Fitting a minibinder to a PIN family toxin

How does a small protein hold a surface that mixes oily side chains, flexible charges and exposed loop backbone? It must bury the nonpolar parts while replacing the hydrogen bonds that polar groups lose with water. Here the surface belongs to a putative PIN family toxin of a toxin-antitoxin system from Candidatus Roizmanbacteria, possibly just one domain of it.

Target: MIKVVLDTNIIVSAIVFGGKPRDIIYLIQEGKVQAFVSSFILYELKEVLTKKFNFNDEKLSEVEDLINKNFVSVSPKDSLKMIKSYPIDNKILEVAVESKADYLITGDKKHILPLKKIRKTKIVLAEEFLLTIKKGRSL

Starting binder, 68 residues: QFFFLYLDQLKSPEQRRTAFDDFIDALGFNYLGEKEIKEHAAWFARVSPELGKEAKAAVKAYRKEKAQ

This is the structural model for those sequences.
């Protein structure tokens, strides 16, 4: 099964705006893709939804239930310092390394996408991921 | 059904401006289909004439760039 990590903004976009990020969440819910998360990413997700999108406790609980039901939680053991100018982005890379993800899905063209890869994890846009799995023979 | 339009919960001008900036990012990342684009542009127009105008301009520019 293809293993993925979604950065926080991909999950936010899926929840708030829909589109290609939401299509990825559907694949995860259908069991076609295995997704990983950490407590840090879940915390950051809830912070963004509260501060930017005014989610109350009931809506945050619904989001937490979605994540807990469909994502596998990991606790990265090793710290990374690949991105010095924005250290929080290393937290997403740590999840990808710990989970041995095949893909890290991000919209961060400044810090994360330019890395192209970390260990075996390929770093791609949501559109690139969906095109790749659509063309893949093993799916 | 979990997914619905969360933007209706945004009441302040500051929250709506932040949501607009994130909508512009979602357009630039090519995240949205025509359905989502139309729904969000309409929402911005309903809540703010200024944001509605800016959303319409951004969508026009996006479609022009995508059409090459």
């Amino acid at each position: 099964m293809i293993k993925v990590v979604l950065d926080t903004n991909i999950i936010v976009s899926a929840i708030v705006f829909g589109g290609k990020p939401r299509d990825i969440i559907y694949l995860i819910q259908e069991g076609k893709v295995q997704a990983f998360v950490s407590s840090f990413i879940l915390y950051e997700l809830k912070e963004v939804l509260t501060k930017k999108f005014n989610f109350n406790d009931e809506k945050l609980s619904e989001v937490e239930d979605l994540i807990n039901k469909n994502f596998v939680s990991v606790s990265p053991k090793d710290s990374l310092k690949m991105i010095k100018s924005y250290p929080i982005d290393n937290k997403i890379l740590e999840v990808a390394v710990e989970s041995k993800a095949d893909y890290l899905i991000t919209g961060d063209k400044k810090h994360i996408l330019p890395l192209k890869k970390i260990r075996k994890t390929k770093i791609v846009l949501a559109e690139e991921f969906l095109l790749t799995i659509k063309k893949g023979r093993s799916l | 059904q979990f997914f619905f339009l969360y933007l209706d919960q945004l009441k302040s001008p500051e929250q709506r401006r932040t949501a607009f900036d994130d909508f512009i990012d979602a357009l630039g990342f090519n995240y949205l289909g025509e359905k989502e684009i139309k729904e969000h542009a309409a929402w911005f127009a309903r809540v703010s004439p200024e944001l509605g105008k800016e959303a319409k301009a951004a969508v026009k520019a996006y479609r022009k760039e995508k059409a090459q």

All structures and binding effects here come from computation, not measurement. Each step modifies the running best and is compared with it. Substituted residues belong to the binder, and the partners they touch belong to the target.

What do p.Asn30Tyr, p.Tyr31Asp and p.Glu36Asn do? In a binder loop, Asn30 hydrogen-bonds to target Lys20 and Glu127, while Tyr31 lies against Ile10, Ser13, Pro21 and Ala126 and bonds to the Lys20 and Gly107 backbones. Glu36 touches Gly19.

Prediction: The variant ranks lower, with no reliable bound structure. Aspartate puts a charge in a largely nonpolar niche, a plausible cost, though any of the substitutions could contribute.

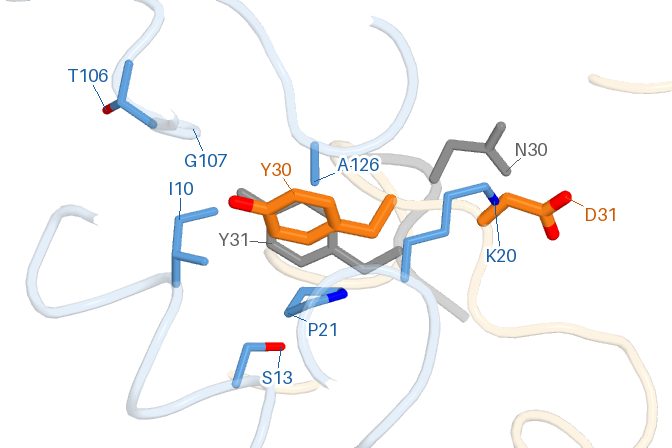
Substitutions p.Tyr31Asp and p.Asn30Tyr are overlaid on the earlier pose near target Ile10, Lys20 and Pro21, with old side chains gray, new ones orange and target residues blue. Throughout, dashed lines are the polar contacts of just the one model drawn; the text counts only contacts that most of the models share.

How do p.Leu7Ile and p.Tyr31Ile fare? Leu7, in the first helix, meets target Phe17 and Phe53; Tyr31 occupies the niche by Pro21.

Prediction: Predicted affinity falls, and the binder's placement is uncertain. Both replacements are hydrophobic, suggesting that shape matters as well as oiliness.

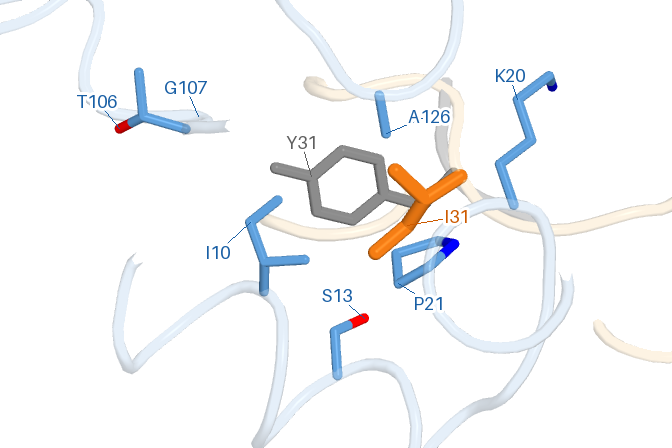
Substitution p.Tyr31Ile is overlaid on the earlier pose beside target Ile10, Ser13 and Pro21.

What about p.Leu5Ile with p.His40Met? Leu5 only grazes target Val16, and His40, in the third helix, rests on Phe17.

Prediction: The pair is predicted to be deleterious and yields no dependable pose. Methionine may suit Phe17 less than a flat ring does, but its effect is not isolated.

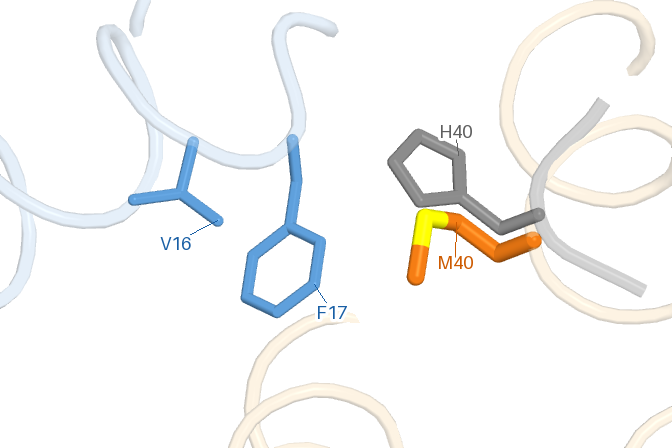
Substitution p.His40Met is shown with target Val16 and Phe17.

What follows from p.Phe2Asn and p.Tyr31Met? Phe2 covers target Glu62, Val63 and Leu66, while Tyr31 sits against Ile10 and Pro21.

Prediction: Predicted binding is reduced, with no trustworthy docking. Removing two aromatic rings probably sacrifices buried surface.

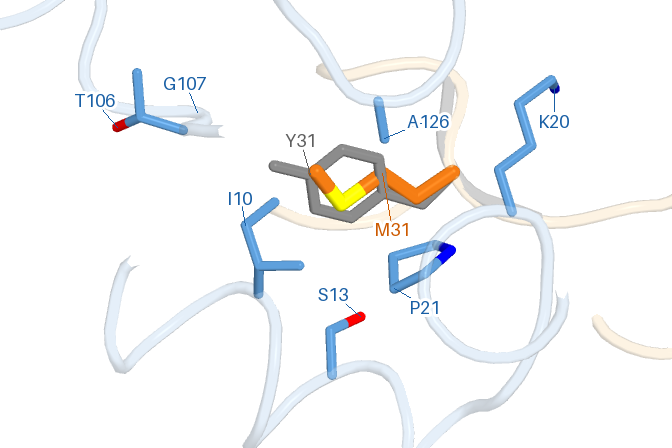
Substitution p.Tyr31Met is overlaid on the earlier pose near target Ile10, Pro21 and Ala126.

How does the binder take p.Phe3Tyr, p.Tyr31His and p.His40Tyr? Phe3 contacts target Ala14, Ile15, Arg22, Ile25 and Tyr26. Tyr31 lies by Pro21, and His40 by Phe17.

Prediction: This design ranks lower and cannot be placed confidently. All three positions remain aromatic, so a ring alone seems insufficient; histidine may be too small and polar at 31.

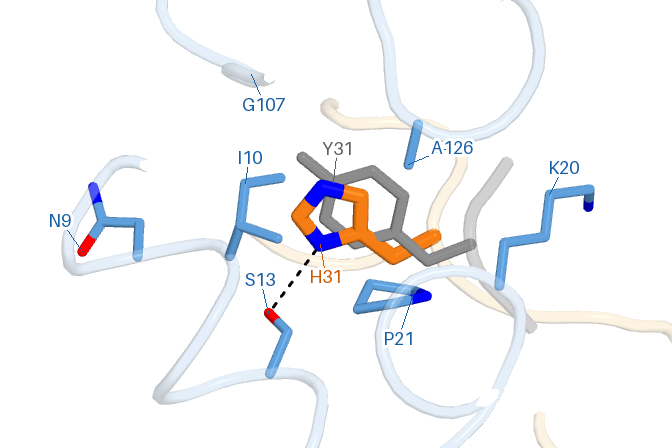
Substitution p.Tyr31His appears among target Ile10, Ser13, Pro21 and Gly107.

What happens with p.Phe4Arg and p.Asp22Glu? Phe4 leans on target Lys59. Asp22, in the second helix, touches Phe17 and Phe53 and forms a salt bridge with Lys52.

Prediction: Predicted affinity rises sharply, making this the running best. Arg4 forms a salt bridge with target Glu62, and Glu22 keeps the old contacts while also packing along Lys52. Binder Ala19 now reaches Phe53, though Gln9 loses a hydrogen bond to Asn54. Better charge pairing and glutamate's longer reach may both help.

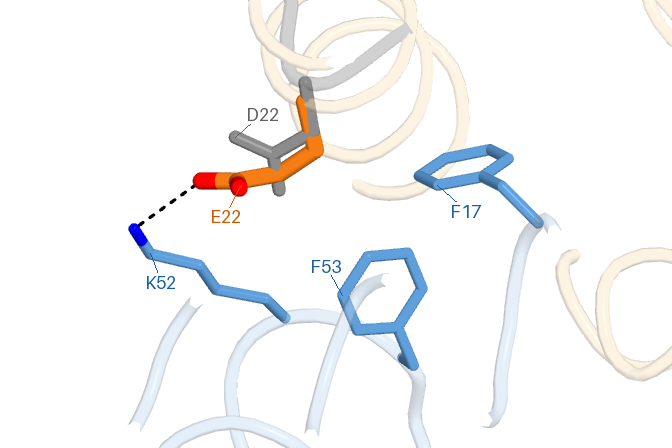
Substitution p.Asp22Glu is shown with target Phe17, Lys52 and Phe53.

What comes of p.Leu10Phe, p.Phe29Ile and p.Tyr31Thr? Leu10 touches target Phe53, Phe29 meets Gly107 and Lys109, and Tyr31 lies against Ile10, Ser13, Pro21 and Ala126.

Prediction: The variant ranks far lower, and its pose is unresolved. Threonine probably underfills the niche. Every replacement of Tyr31 has accompanied a decline, though always alongside other substitutions.

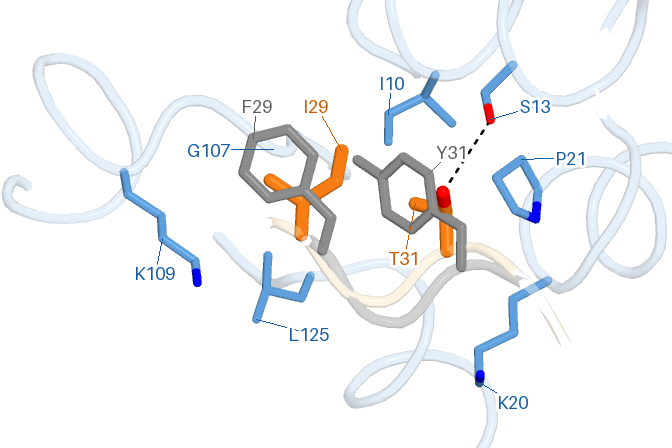
Substitutions p.Tyr31Thr and p.Phe29Ile appear near target Ile10, Pro21, Gly107 and Lys109.

Where do p.Leu10Trp and p.Thr18Gln lead? Leu10 rests on target Phe53, and Thr18 on Lys52.

Prediction: Predicted binding is reduced. Trp10 reaches Val16, Phe17 and Phe53, bonding to the Phe53 backbone, and binder Gln9 and Gln15 gain hydrogen bonds to Asn54. Gln18 merely brushes Lys51 and Lys52. With so much gained, the contacts do not readily explain the decline.

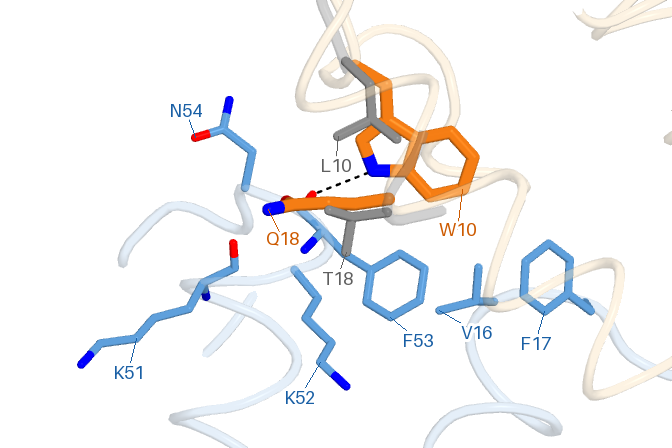
Substitutions p.Leu10Trp and p.Thr18Gln are drawn with target Phe17, Lys52 and Phe53.

What is the effect of p.Tyr6Ala and p.Leu32Glu? Tyr6 lies against target Ile15, Phe55 and Lys59, and Leu32 against Phe17.

Prediction: Predicted affinity falls steeply, and no convincing complex emerges. Deleting a ring and placing a charge beside Phe17 could each undermine hydrophobic packing.

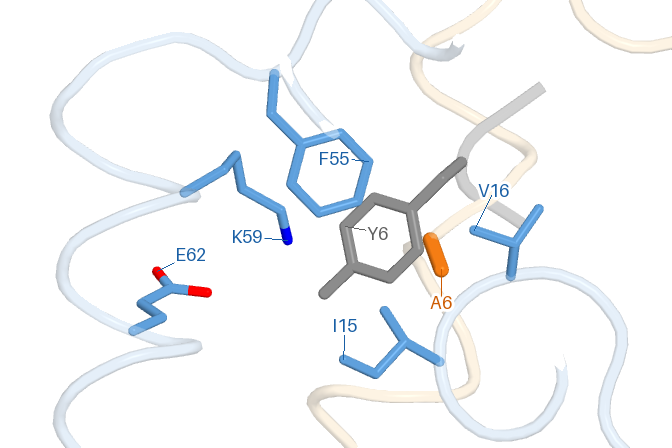
Substitution p.Tyr6Ala is shown near target Ile15, Phe55 and Lys59.

How do p.Leu5Gly, p.Gln9Thr and p.His40Phe combine? Leu5 has no lasting contact, Gln9 touches target Lys59, and His40 meets Phe17.

Prediction: The combination ranks higher and becomes the running best. Thr9 hydrogen-bonds to Asn54 through both backbone and side chain, Phe40 rests on Phe17, and Gly5 skims Lys59. Binder Tyr6 trades Ile15 and Lys59 for Val16 and Phe53, bonding to the Val16 backbone. A short polar group at Asn54 and an oilier ring at Phe17 may share the credit.

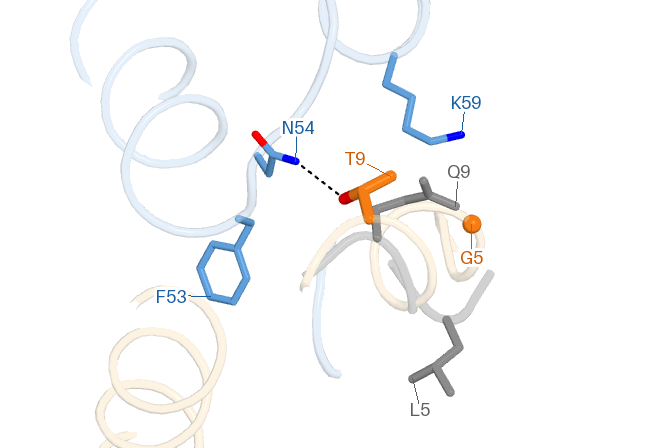
Substitutions p.Gln9Thr and p.Leu5Gly appear with target Phe53, Asn54 and Lys59.

What results from p.Tyr6Asn, p.Thr9Ile and p.Leu10Phe? Tyr6 contacts target Val16, Phe53 and Phe55, Thr9 bonds to Asn54, and Leu10 touches Phe53.

Prediction: These are predicted to be strongly deleterious. Asn6 bonds to Lys59 and the Ile15 backbone, Ile9 meets Phe53 and Phe55, and Phe10 stays on Phe53. The new contacts apparently cannot repay the lost ring and Asn54 bonds.

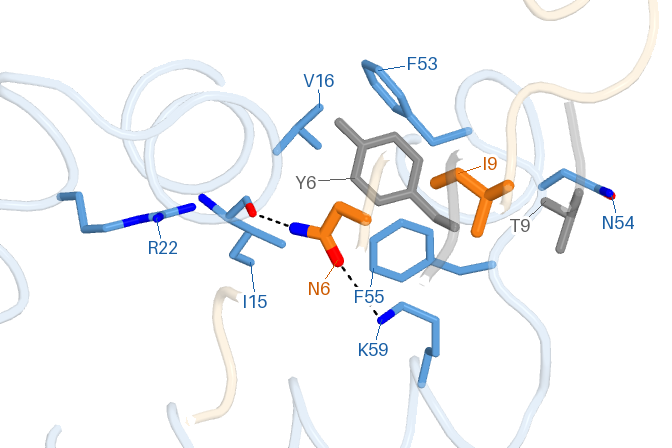
Substitutions p.Tyr6Asn and p.Thr9Ile are drawn with target Ile15, Asn54, Phe55 and Lys59.

What do p.Phe3Tyr and p.Tyr6Trp bring? Phe3 now sits against target Ile15, Phe55, Glu62 and Val63. Tyr6 covers Val16, Phe53 and Phe55 and bonds to the Val16 backbone.

Prediction: Predicted binding is essentially unchanged, so neither is kept. Trp6 adds Phe17 but loses the hydrogen bond, while Tyr3 touches only Phe55 and Lys59. Gains and losses may cancel.

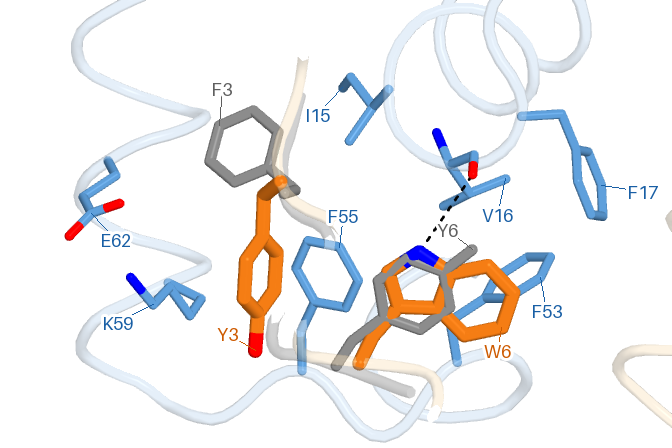
Substitutions p.Tyr6Trp and p.Phe3Tyr appear with target Val16, Phe17, Phe55 and Lys59.

How do p.Tyr6Phe and p.Ala19Leu perform? Tyr6 has the same partners and backbone bond, and Ala19, in the second helix, touches target Phe53.

Prediction: Predicted binding is improved, and the pair is carried forward. Phe6 keeps the packing without the hydrogen bond, while Leu19 spans Phe17 and Phe53. Binder Arg4 gains a bond to the Phe17 backbone, and Leu10 leaves Phe53. Fuller cover of the target's rings is a likely reason, and the hydroxyl at 6 looks dispensable.

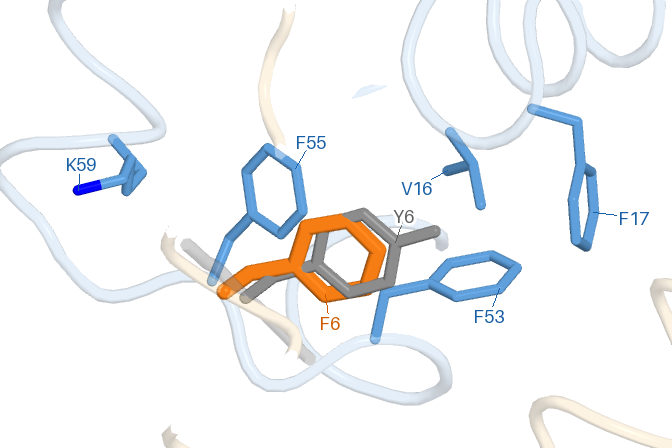
Substitution p.Tyr6Phe is shown with target Val16, Phe53 and Phe55.

What about p.Gln1Ser and p.Glu65Ala? Neither Gln1, at the tip, nor Glu65, in the fourth helix, consistently touches the target.

Prediction: The pair is predicted to be neutral and is not retained. Both new residues also stay clear of the target, which probably explains it.

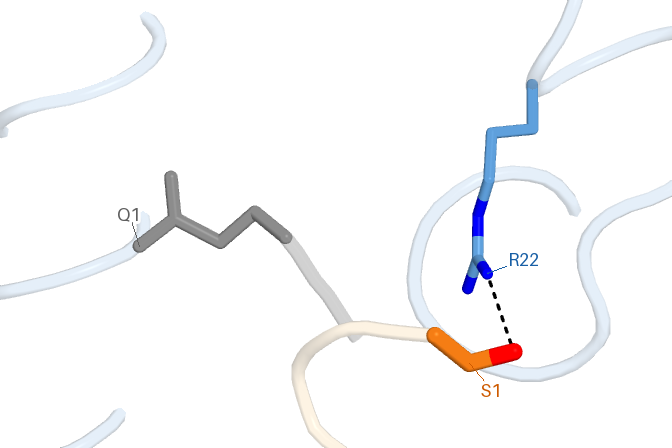
Substitution p.Gln1Ser appears near target Arg22, with the old binder overlaid on the new pose.

What happens under p.Arg4Val, p.Phe29Leu and p.Phe40Tyr? Arg4 now bonds to the target Val16 and Phe17 backbones, close to the like-charged Arg22. Phe29 touches Gly107, and Phe40 touches Phe17.

Prediction: The variant ranks about level, and the running best stands. Val4 loses steady contact, Leu29 keeps Gly107, and Tyr40 keeps Phe17 while bonding to the Val16 backbone. That bond and relief from repulsion may offset the loss of arginine's bonds.

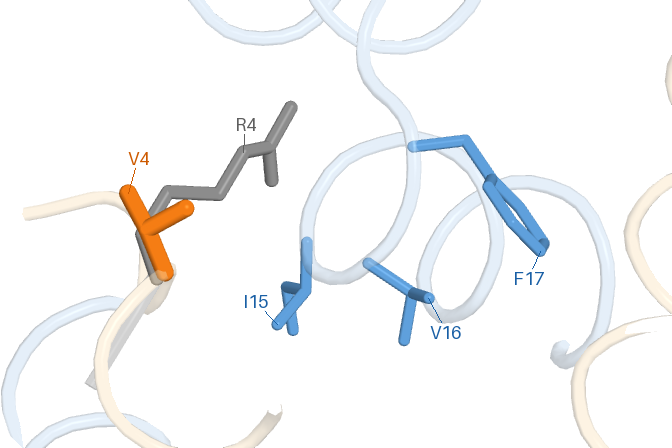
Substitution p.Arg4Val is drawn with target Ile15, Val16 and Phe17.

How do p.Gln1Ser, p.Ala26Phe and p.Phe40Tyr turn out? Gln1 has no stable partner, while Ala26 and Phe40 both touch target Phe17.

Prediction: Predicted affinity falls heavily. Phe26 contacts Asn9, Val12, Ser13 and Phe17, and Tyr40 again bonds to Val16, but binder Arg4 loses its backbone bonds and binder Lys66 nears target Lys20. The other two substitutions appeared in neutral steps, so crowding by Phe26 is the leading suspect.

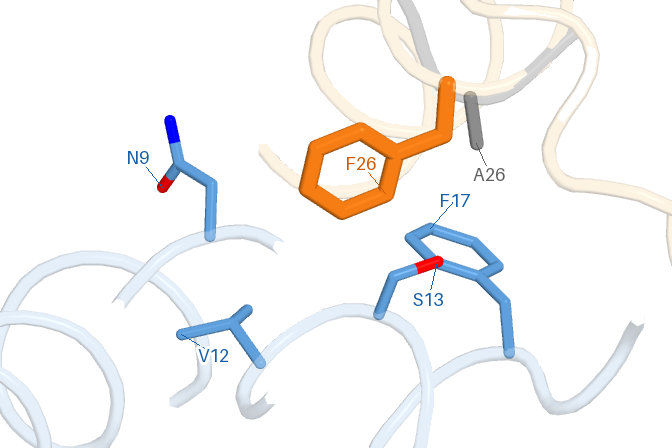
Substitution p.Ala26Phe appears among target Asn9, Val12, Ser13 and Phe17.

What do p.Leu32Pro and p.Phe40Glu do? Both old residues rest on target Phe17.

Prediction: Predicted binding is greatly reduced. Pro32 leaves Phe17 and just grazes Gly19 and Lys20, Glu40 brings a charge against Phe17, and binder Arg4 loses its backbone bonds. Stripping nonpolar cover from that ring is the probable cost.

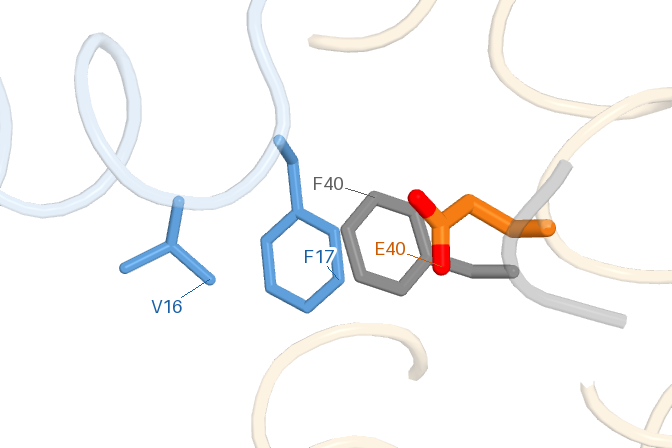
Substitution p.Phe40Glu is shown with target Val16 and Phe17.

The overall best carries p.Phe4Arg, p.Leu5Gly, p.Tyr6Phe, p.Gln9Thr, p.Ala19Leu, p.Asp22Glu and p.His40Phe. It ranks far higher than the start, with a confidently predicted interface.

Final binder: QFFRGFLDTLKSPEQRRTLFDEFIDALGFNYLGEKEIKEFAAWFARVSPELGKEAKAAVKAYRKEKAQ

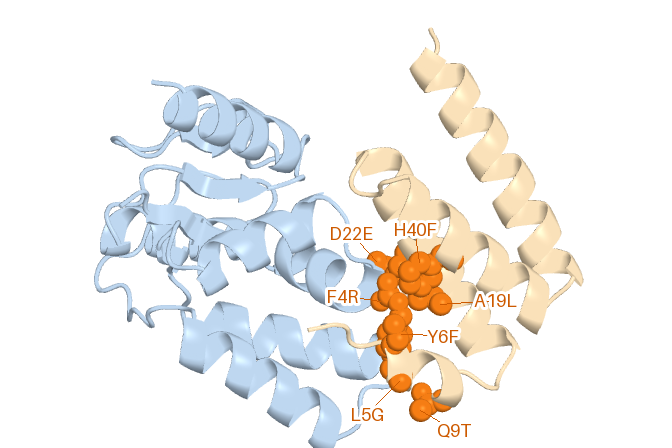
The whole final complex shows the target in pale blue, the binder in pale orange and side chains that differ from the start as orange spheres.

So what does this target want? The predictions favor nonpolar cover for target Phe17, Phe53 and Phe55, supplied by binder Phe3, an aromatic ring at 6, Leu19, Phe23, a small Ala26, Leu32 and phenylalanine or tyrosine at 40. They favor keeping binder Tyr31 against target Ile10 and Pro21, with the backbone there bonded to Lys20. Among polar contacts, they favor binder Glu22 paired with target Lys52 and Thr9 with Asn54, whereas Arg4 appears replaceable.

They disfavor replacing Tyr31, small residues at 6, bulk at 26 and acidic side chains at 32 or 40. Because the substitutions came in groups, each preference remains an inference.